User: The target is a class I SAM-dependent methyltransferase from Priestia filamentosa.

Target sequence: MDIYRRDPSIKMLRIAQQRTKKVGVNANFIHGEVEGITGKFTGATCMLVLHFLKEAEQEKLLKEISERLKSGDPLFVASIVGEKGSEFQWQMKAWKEYMLSNGIPIEEWLNFEKSIDNTIRLISSAKMKHLLNRSGFTEVTKFYKGFLVEGWVGVNG

Starting minibinder: DDEELEELLEKQQKLLDEIAGVDNPDDVLEAMKEFLEEIKDSADDPVLKLIIWDFIAEIQIEVGQRFNIVGYIFYMEDD

The predicted pose of the binder on its target:
Amino acid sequence: MDIYRRDPSIKMLRIAQQRTKKVGVNANFIHGEVEGITGKFTGATCMLVLHFLKEAEQEKLLKEISERLKSGDPLFVASIVGEKGSEFQWQMKAWKEYMLSNGIPIEEWLNFEKSIDNTIRLISSAKMKHLLNRSGFTEVTKFYKGFLVEGWVGVNG
Amino acid sequence: DDEELEELLEKQQKLLDEIAGVDNPDDVLEAMKEFLEEIKDSADDPVLKLIIWDFIAEIQIEVGQRFNIVGYIFYMEDD
Repeated sequence: MDIYRRDPSIKMLRIAQQRTKKVGVNANFIHGEVEGITGKFTGATCMLVLHFLKEAEQEKLLKEISERLKSGDPLFVASIVGEKGSEFQWQMKAWKEYMLSNGIPIEEWLNFEKSIDNTIRLISSAKMKHLLNRSGFTEVTKFYKGFLVEGWVGVNG
Repeated sequence: DDEELEELLEKQQKLLDEIAGVDNPDDVLEAMKEFLEEIKDSADDPVLKLIIWDFIAEIQIEVGQRFNIVGYIFYMEDD
């Protein structure tokens, strides 16, 4: 609680948001970073990347991670997950109230809200699980849910 | 086992204390990389490995949960 109130996390989030806007989500940039890695990994995360990519690019990225991750070792993924509907609307309202009450400027929230179905591609939980299974991961399990952010873990084959 | 877990939890708390006052995202990411190097021997234990990477993932979620954030791919190279 105190760490959150001192807001190194909020400053980090604002800087990360600025970097995203300046660079934009570029599948080639993200793929280039993974493709340039020649070693093997013993663990990996892929956080808040997939929802900026087209479906074919999502699968390509995850397969490139799978090719470099040791068999049996984990990948942790986080993404914005949702399907349009009443649950989505309720979660968006709750998330907005939470963020505004913690001091997030309304214009930043409105810019994020406009990104939905523009720069942010909603992925359903079922699609996330299917995508991970199809990309070489087993024992795919959700480990985190915070508003519309879901975290998933998979074991590389 | 319990002793290795306690040592890991102490190092996790040390990282949280270290980044609490940091307002530069690159410095936070570097501290996380240094943490991974410090605990890499523990990262071979299957149970500790999951605890370590879950901790890393949750920090990254908190850092990146704001709108339009930069995505991160963290990894630890195998020796």

All structures and outcomes here are computed, and none has been tested experimentally.

In the first round, what does the binder replacement Trp53Asn do?

Model: It brings a predicted loss, so the starting design remains the reference, the best design so far. Trp53, in the binder's third helix, lies against target Gly43, Ala44, Thr45 and Phe76. With asparagine, no reliable binding arrangement emerges, probably because a small polar group cannot cover that surface as the broad indole ring does.

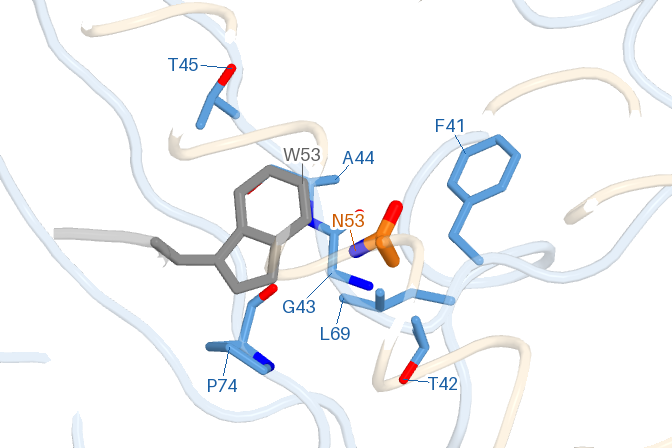
Trp53Asn overlaid on the earlier pose, with the old side chain gray, the new one orange and target residues, including Gly43, Ala44 and Thr45, blue. These views use one predicted model apiece and draw its polar contacts as dashes; only those that persist from model to model count as bonds in the text.

User: What about Val28Pro, Leu50Lys and Asp54Glu together?

Model: They are computed to be unfavorable and are dropped. In the reference, binder Val28 grazes target Met12, Leu50 meets target Pro74 and Phe76, and Asp54 also touches Phe76. The variant cannot be placed with confidence. Proline may disturb the second helix, or lysine may suit the nonpolar patch poorly, but the effects cannot be separated.

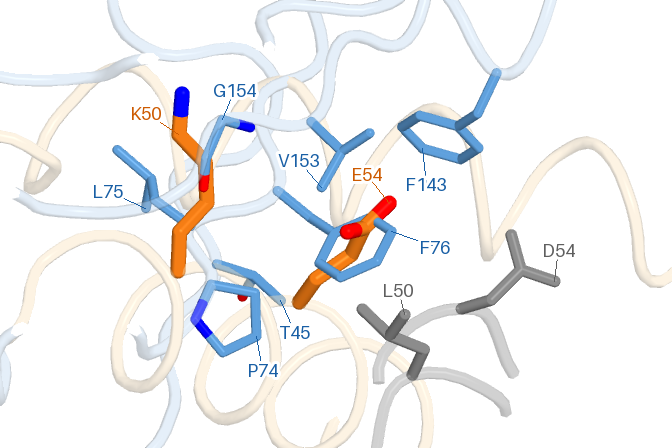
Leu50Lys and Asp54Glu overlaid on the earlier pose, near target Pro74, Phe76 and Phe143.

User: How does Met76Leu fare?

Model: It is neutral in silico, and the reference stays. Either residue in this binder strand pairs its backbone with target Thr42 and Gly43, which may explain the tolerance. The pose shifts, bringing binder Trp53 against target Pro74 while separating binder Asp26 from target Arg19 and binder Gln65 from target Val149.

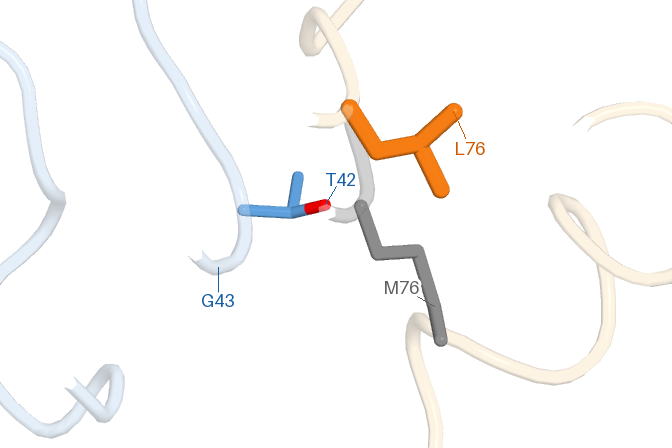
Met76Leu beside target Thr42 and Gly43.

User: And Phe67Ala?

Model: Predicted binding is essentially unchanged, so it is not kept. Binder Phe67 only brushes target Gln17 and Met99, and alanine makes no lasting contact, suggesting that the ring contributes little here. The binder shifts, again losing its links to target Arg19 and Val149.

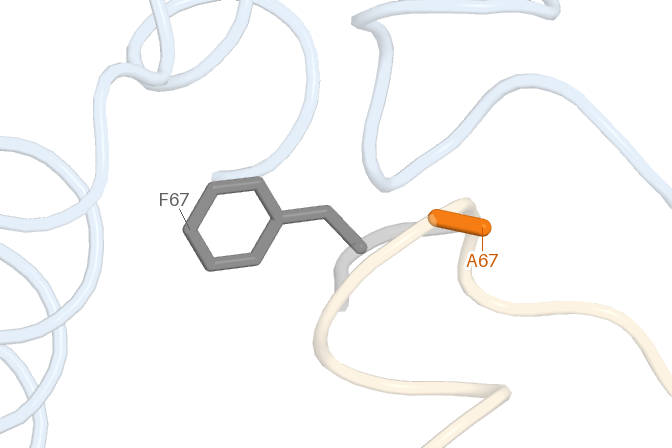
Phe67Ala with the old binder overlaid on the new pose and no target residue close enough to draw.

User: What happens with Gly71Leu?

Model: It is expected to hurt, and glycine stays. Binder Gly71 sits in the strand, lightly touching target Met47, Leu48 and Val49. The leucine variant finds no dependable pose, perhaps because the site lacks room for a side chain or needs glycine's backbone freedom.

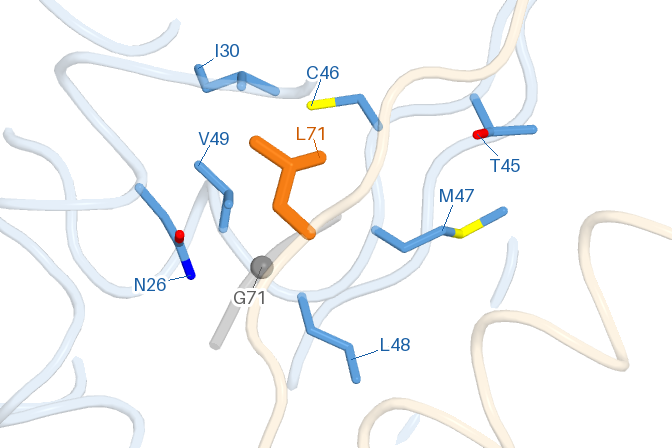
Gly71Leu with target Cys46, Met47, Leu48 and Val49.

User: What comes of Val28Gln, Lys49Phe and Ile61Tyr?

Model: The set underperforms in silico and is discarded. Binder Lys49 normally forms a salt bridge with target Asp73 and a hydrogen bond to Thr42, while binder Ile61 nestles against target Ala78, Phe143 and Tyr144. Binder Val28 is peripheral. The new contacts are uncertain, but losing the charge or crowding the nonpolar site could each be costly.

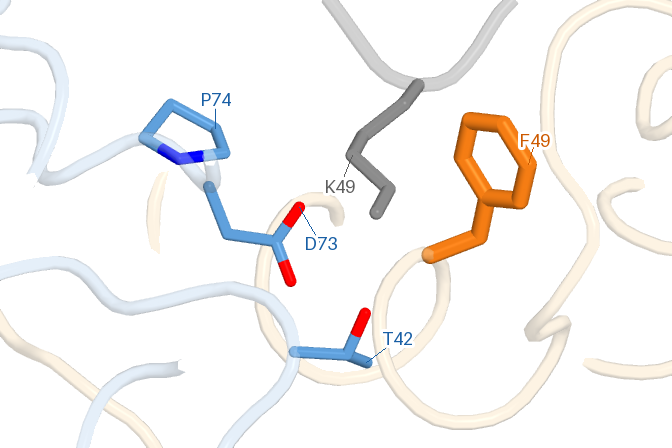
Lys49Phe overlaid on the earlier pose, beside target Thr42, Asp73 and Pro74.

User: How do Asp23Asn, Gln65Trp and Asn68Ala compare with the reference?

Model: They come out about level in the predictions and are not adopted. Binder Gln65 touches target Val149, whereas tryptophan, in a shifted pose, also reaches Tyr98, Met99 and Phe147. Meanwhile, binder Asp23's salt bridge to target Lys11 disappears, as do binder Asn68's faint contacts. Gains and losses may cancel.

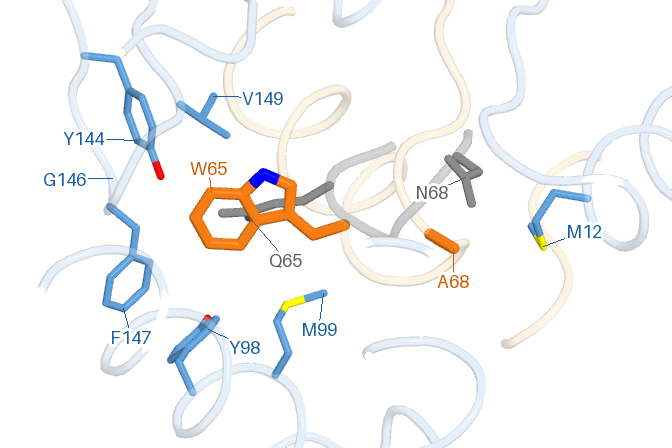
Gln65Trp and Asn68Ala with target Tyr98, Met99, Phe147 and Val149.

User: What about a round with Pro25Leu, Gly71Asn and Tyr75Asp?

Model: It is predicted to diminish binding, so the reference holds. Binder Pro25 rests on target Ile15, and binder Tyr75 on target Ile37, Phe41 and Ala44. The variant has no trustworthy placement. Aspartate would put a charge against nonpolar groups, although losing the strand's glycine could also matter.

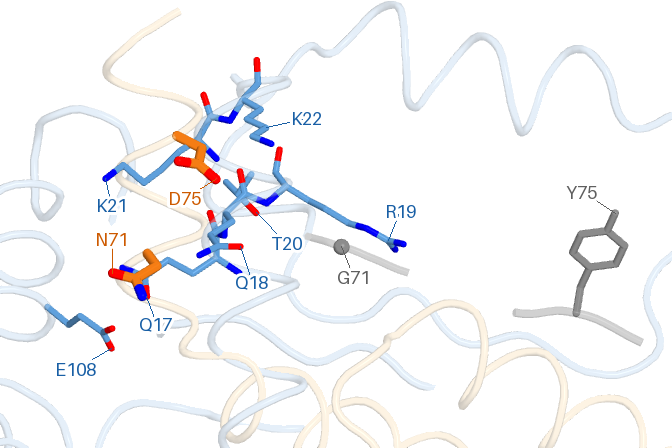
Tyr75Asp and Gly71Asn overlaid on the earlier pose, with target Gln17 through Lys22 and Glu108.

User: And Gly21Trp, Ala57Leu and Gln60Trp?

Model: These give a predicted loss and are left behind. Binder Gly21 has no stable contact, but Ala57 fits against target Phe76 and Phe143, and binder Gln60 hydrogen-bonds to target Thr45 and touches Met47. No convincing complex forms afterward. Larger side chains may overfill this helix face, and glutamine's hydrogen bond may be missed.

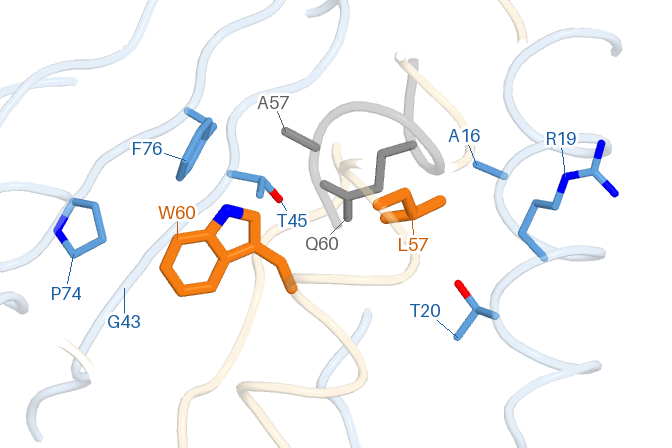
Ala57Leu and Gln60Trp with target Gly43, Thr45, Pro74 and Phe76.

User: What do Leu16Ile, Lys49Ser and Arg66Glu do?

Model: Together they are expected to hurt, and none is retained. Binder Leu16 makes no consistent contact, and Arg66 only skims target Leu13, Met99 and Ile104. The variant's pose is unresolved. Serine cannot reproduce binder Lys49's salt bridge to target Asp73, a plausible cause that this round does not isolate.

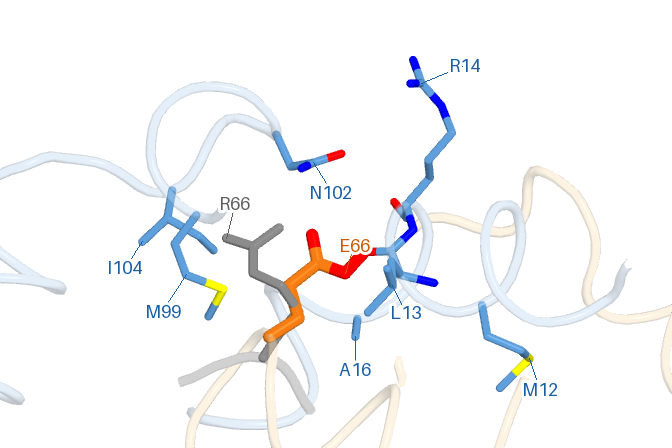
Arg66Glu with target Leu13, Met99, Asn102 and Ile104.

User: How about Leu16Met, Gln60Ile and Val70Thr?

Model: The combination is computed to be unfavorable and is set aside. Binder Leu16 has no steady partner, while Val70 leans on target Ala16 and forms a backbone hydrogen bond to Thr20. No clear pose survives the replacements. Isoleucine lacks the amide of binder Gln60, so a lost hydrogen bond to target Thr45 may contribute.

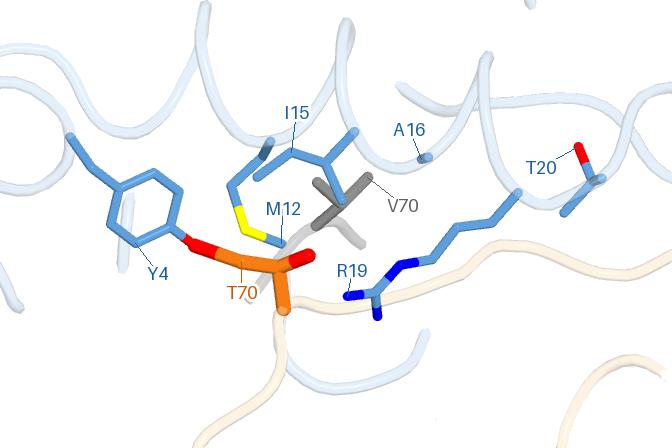
Val70Thr with target Ile15, Ala16, Arg19 and Thr20.

User: What does Gln65Leu do?

Model: It brings a large predicted gain and becomes the reference. Where glutamine touches only target Val149, binder Leu65 also settles among target Trp95, Tyr98, Tyr144 and Phe147, with a backbone hydrogen bond to Trp95. The pose shifts, and binder Ile61 picks up target Met47. A compact hydrophobic side chain probably suits this aromatic pocket because it fills space without burying a polar amide.

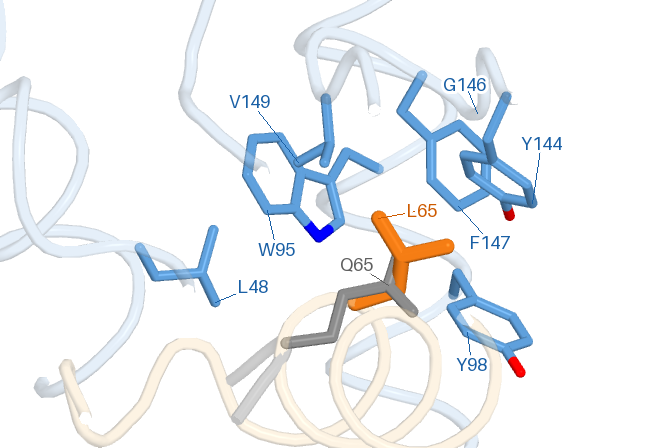
Gln65Leu among target Trp95, Tyr98, Tyr144, Phe147 and Val149.

User: And Glu58Lys?

Model: It is predicted to boost binding and joins Leu65 in the reference. Binder Glu58 hardly reaches target Phe143, but lysine lies against both Phe143 and Tyr144. Its long, positively charged side chain plausibly suits aromatic rings better than a carboxylate does. As the pose adjusts, binder Leu36 meets target Ile10, binder Lys40 hydrogen-bonds to target Pro8's backbone, and binder Ile61 reaches target Val149.

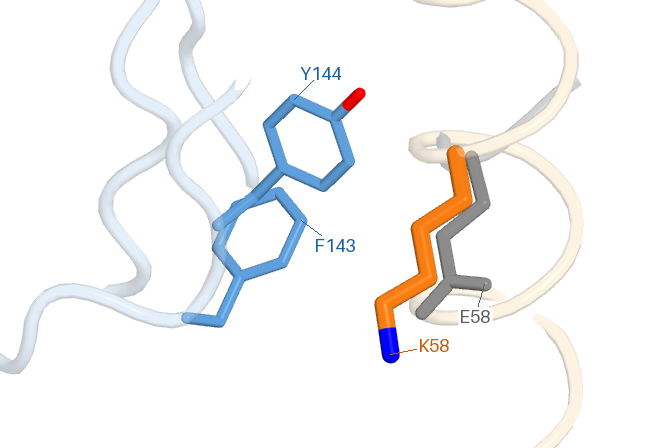
Glu58Lys beside target Phe143 and Tyr144.

User: What comes of Lys33Ala, Ile56Val and Phe74Leu?

Model: This variant outperforms the reference in silico and takes its place. Binder Leu74 keeps phenylalanine's backbone pairing with target Thr45 and adds contact with Ile10. Binder position 33 still grazes target Ile10, and position 56 loses its faint touch on Thr45. Elsewhere, binder Glu37 engages target Pro8 and Ser9, while some contacts lapse, including binder Lys40's bond to Pro8. The fit along the target's N-terminal segment may improve, but no single replacement can take the credit.

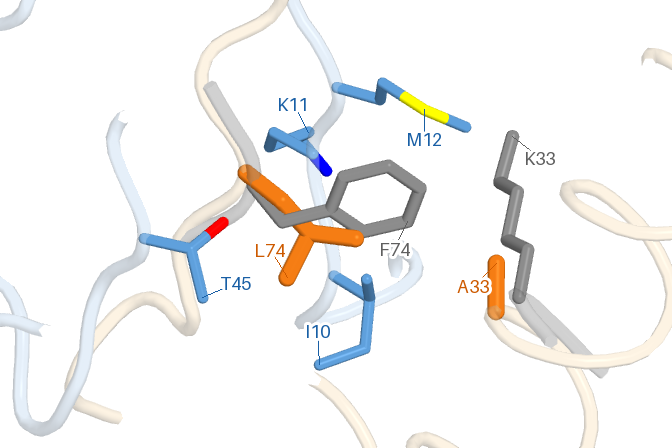
Phe74Leu and Lys33Ala with target Ile10, Lys11, Met12 and Thr45.

User: How does Gly71Pro fare?

Model: It underperforms in silico, so glycine remains. In the current reference, binder Gly71 makes backbone hydrogen bonds with target Ile15 and Ala16. Proline instead rests on target Val49 and Phe52, and the binder moves, gaining some contacts but losing others, including Asp26's salt bridge to target Arg14. Proline's rigid ring and missing amide hydrogen probably disrupt strand pairing. Alongside the leucine and asparagine variants, this suggests a need for glycine's small size or flexibility.

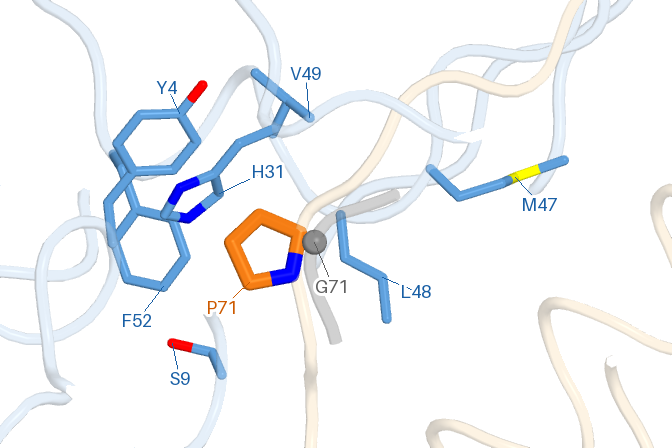
Gly71Pro with target Met47, Leu48, Val49 and Phe52.

User: What about Asp26Glu?

Model: It makes no appreciable predicted difference, and aspartate stays. Both binder residues form a salt bridge with target Arg14. Glutamate adds some packing there, but the extra length seems to offer little.

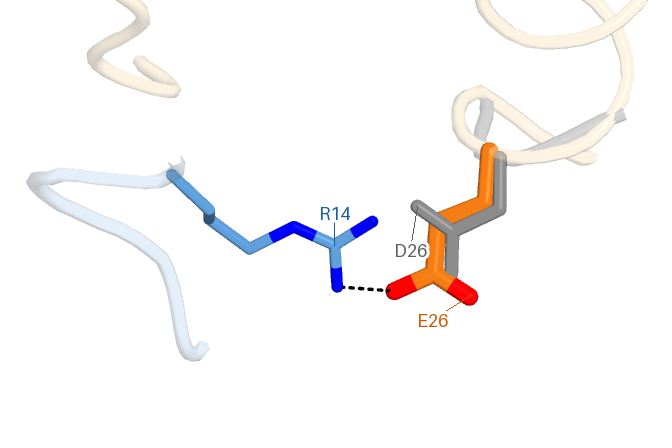
Asp26Glu beside target Arg14.

User: And Arg66Lys, Phe67Trp and Ile69Val?

Model: They are expected to help, and all enter the reference. Binder Lys66 preserves arginine's contacts with target Tyr98 and Asn102, and binder Val69, like isoleucine, stays at the margin near target Leu48. Where Phe67 makes only glancing contact, binder Trp67 lies on target Ile104 and hydrogen-bonds to the backbone of Asn102. The indole's hydrogen-bond donor is a likely contributor, though it is not tested alone.

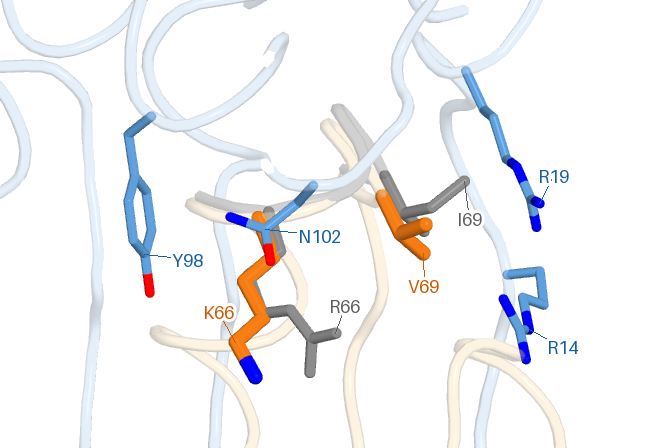
Arg66Lys and Ile69Val with target Arg14, Arg19, Tyr98 and Asn102.

User: What happens with Glu37Pro, Ile61Thr and Leu65Trp?

Model: The predicted loss is large, and the reference stands. Binder Glu37's hydrogen bonds to the backbone of target Ser9 and Ile10 vanish, with proline touching target Val25 in a shifted pose. Binder Thr61 retains target Ala78 and Tyr144 but gives up Met47 and Phe143. Binder Trp65 still occupies the aromatic pocket and hydrogen-bonds to target Tyr144. A distorted helix, reduced hydrophobic packing and excess bulk could all play a part.

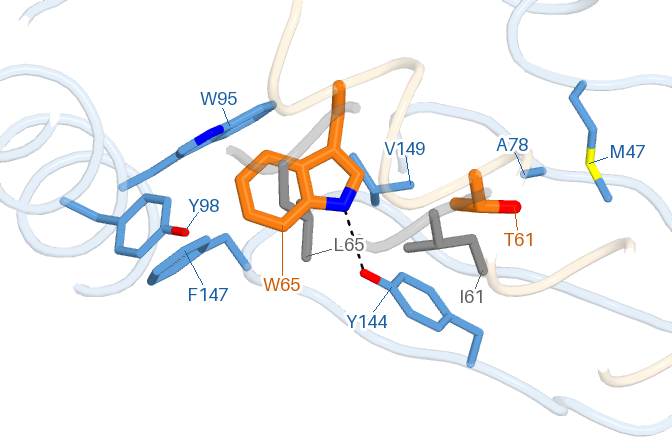
Leu65Trp and Ile61Thr with target Met47, Ala78, Trp95, Tyr98 and Tyr144.

User: Which design is best overall?

Model: It is the one carrying Lys33Ala, Ile56Val, Glu58Lys, Gln65Leu, Arg66Lys, Phe67Trp, Ile69Val and Phe74Leu. It far outperforms the start in silico, and its interface is predicted with confidence.

Final sequence: DDEELEELLEKQQKLLDEIAGVDNPDDVLEAMAEFLEEIKDSADDPVLKLIIWDFVAKIQIEVGLKWNVVGYILYMEDD

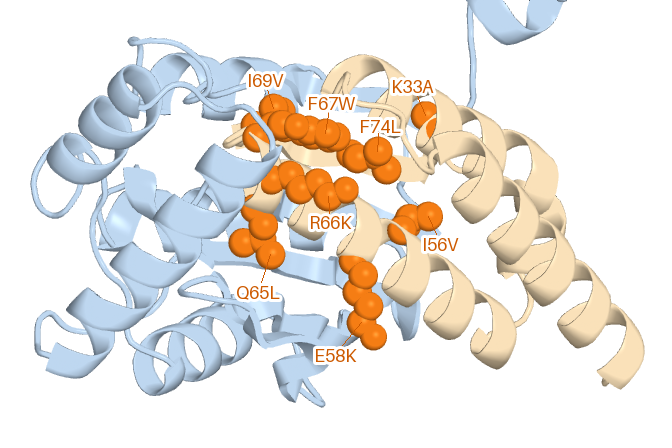
The whole final complex, with the target pale blue, the binder pale orange and side chains that differ from the start as orange spheres.

User: What does this target want from a binder?

Model: The predictions favor a helix that fits the target's aromatic surface closely. The clearest preference is leucine at binder position 65, in the pocket around target Trp95, Tyr98 and Phe147. They also favor binder Trp53 against target Phe76 and binder Lys58 along target Phe143 and Tyr144. Combined replacements give more tentative support to the binder's positive Lys49, small Ala57, hydrogen-bonding Gln60 and Trp67, and hydrophobic Ile61.

Beside that helix, the favored design has a strand, binder Gly71 to Glu77, that pairs with the target's backbone on both sides, along Ser9 to Ala16 and Thr42 to Leu48. Binder Leu74 and Tyr75 cover nonpolar neighbors, while binder Glu37 holds the target's N-terminal segment.

The predictions argue against replacing binder Gly71 or putting a small polar residue at position 53. Less directly, they disfavor removing the charge at 49, adding bulk at 57, 60 or 61, placing charges at 50 or 75, and introducing proline into the second helix. Neither variant with tryptophan at 65 improves on its reference, so fit appears to matter more than size.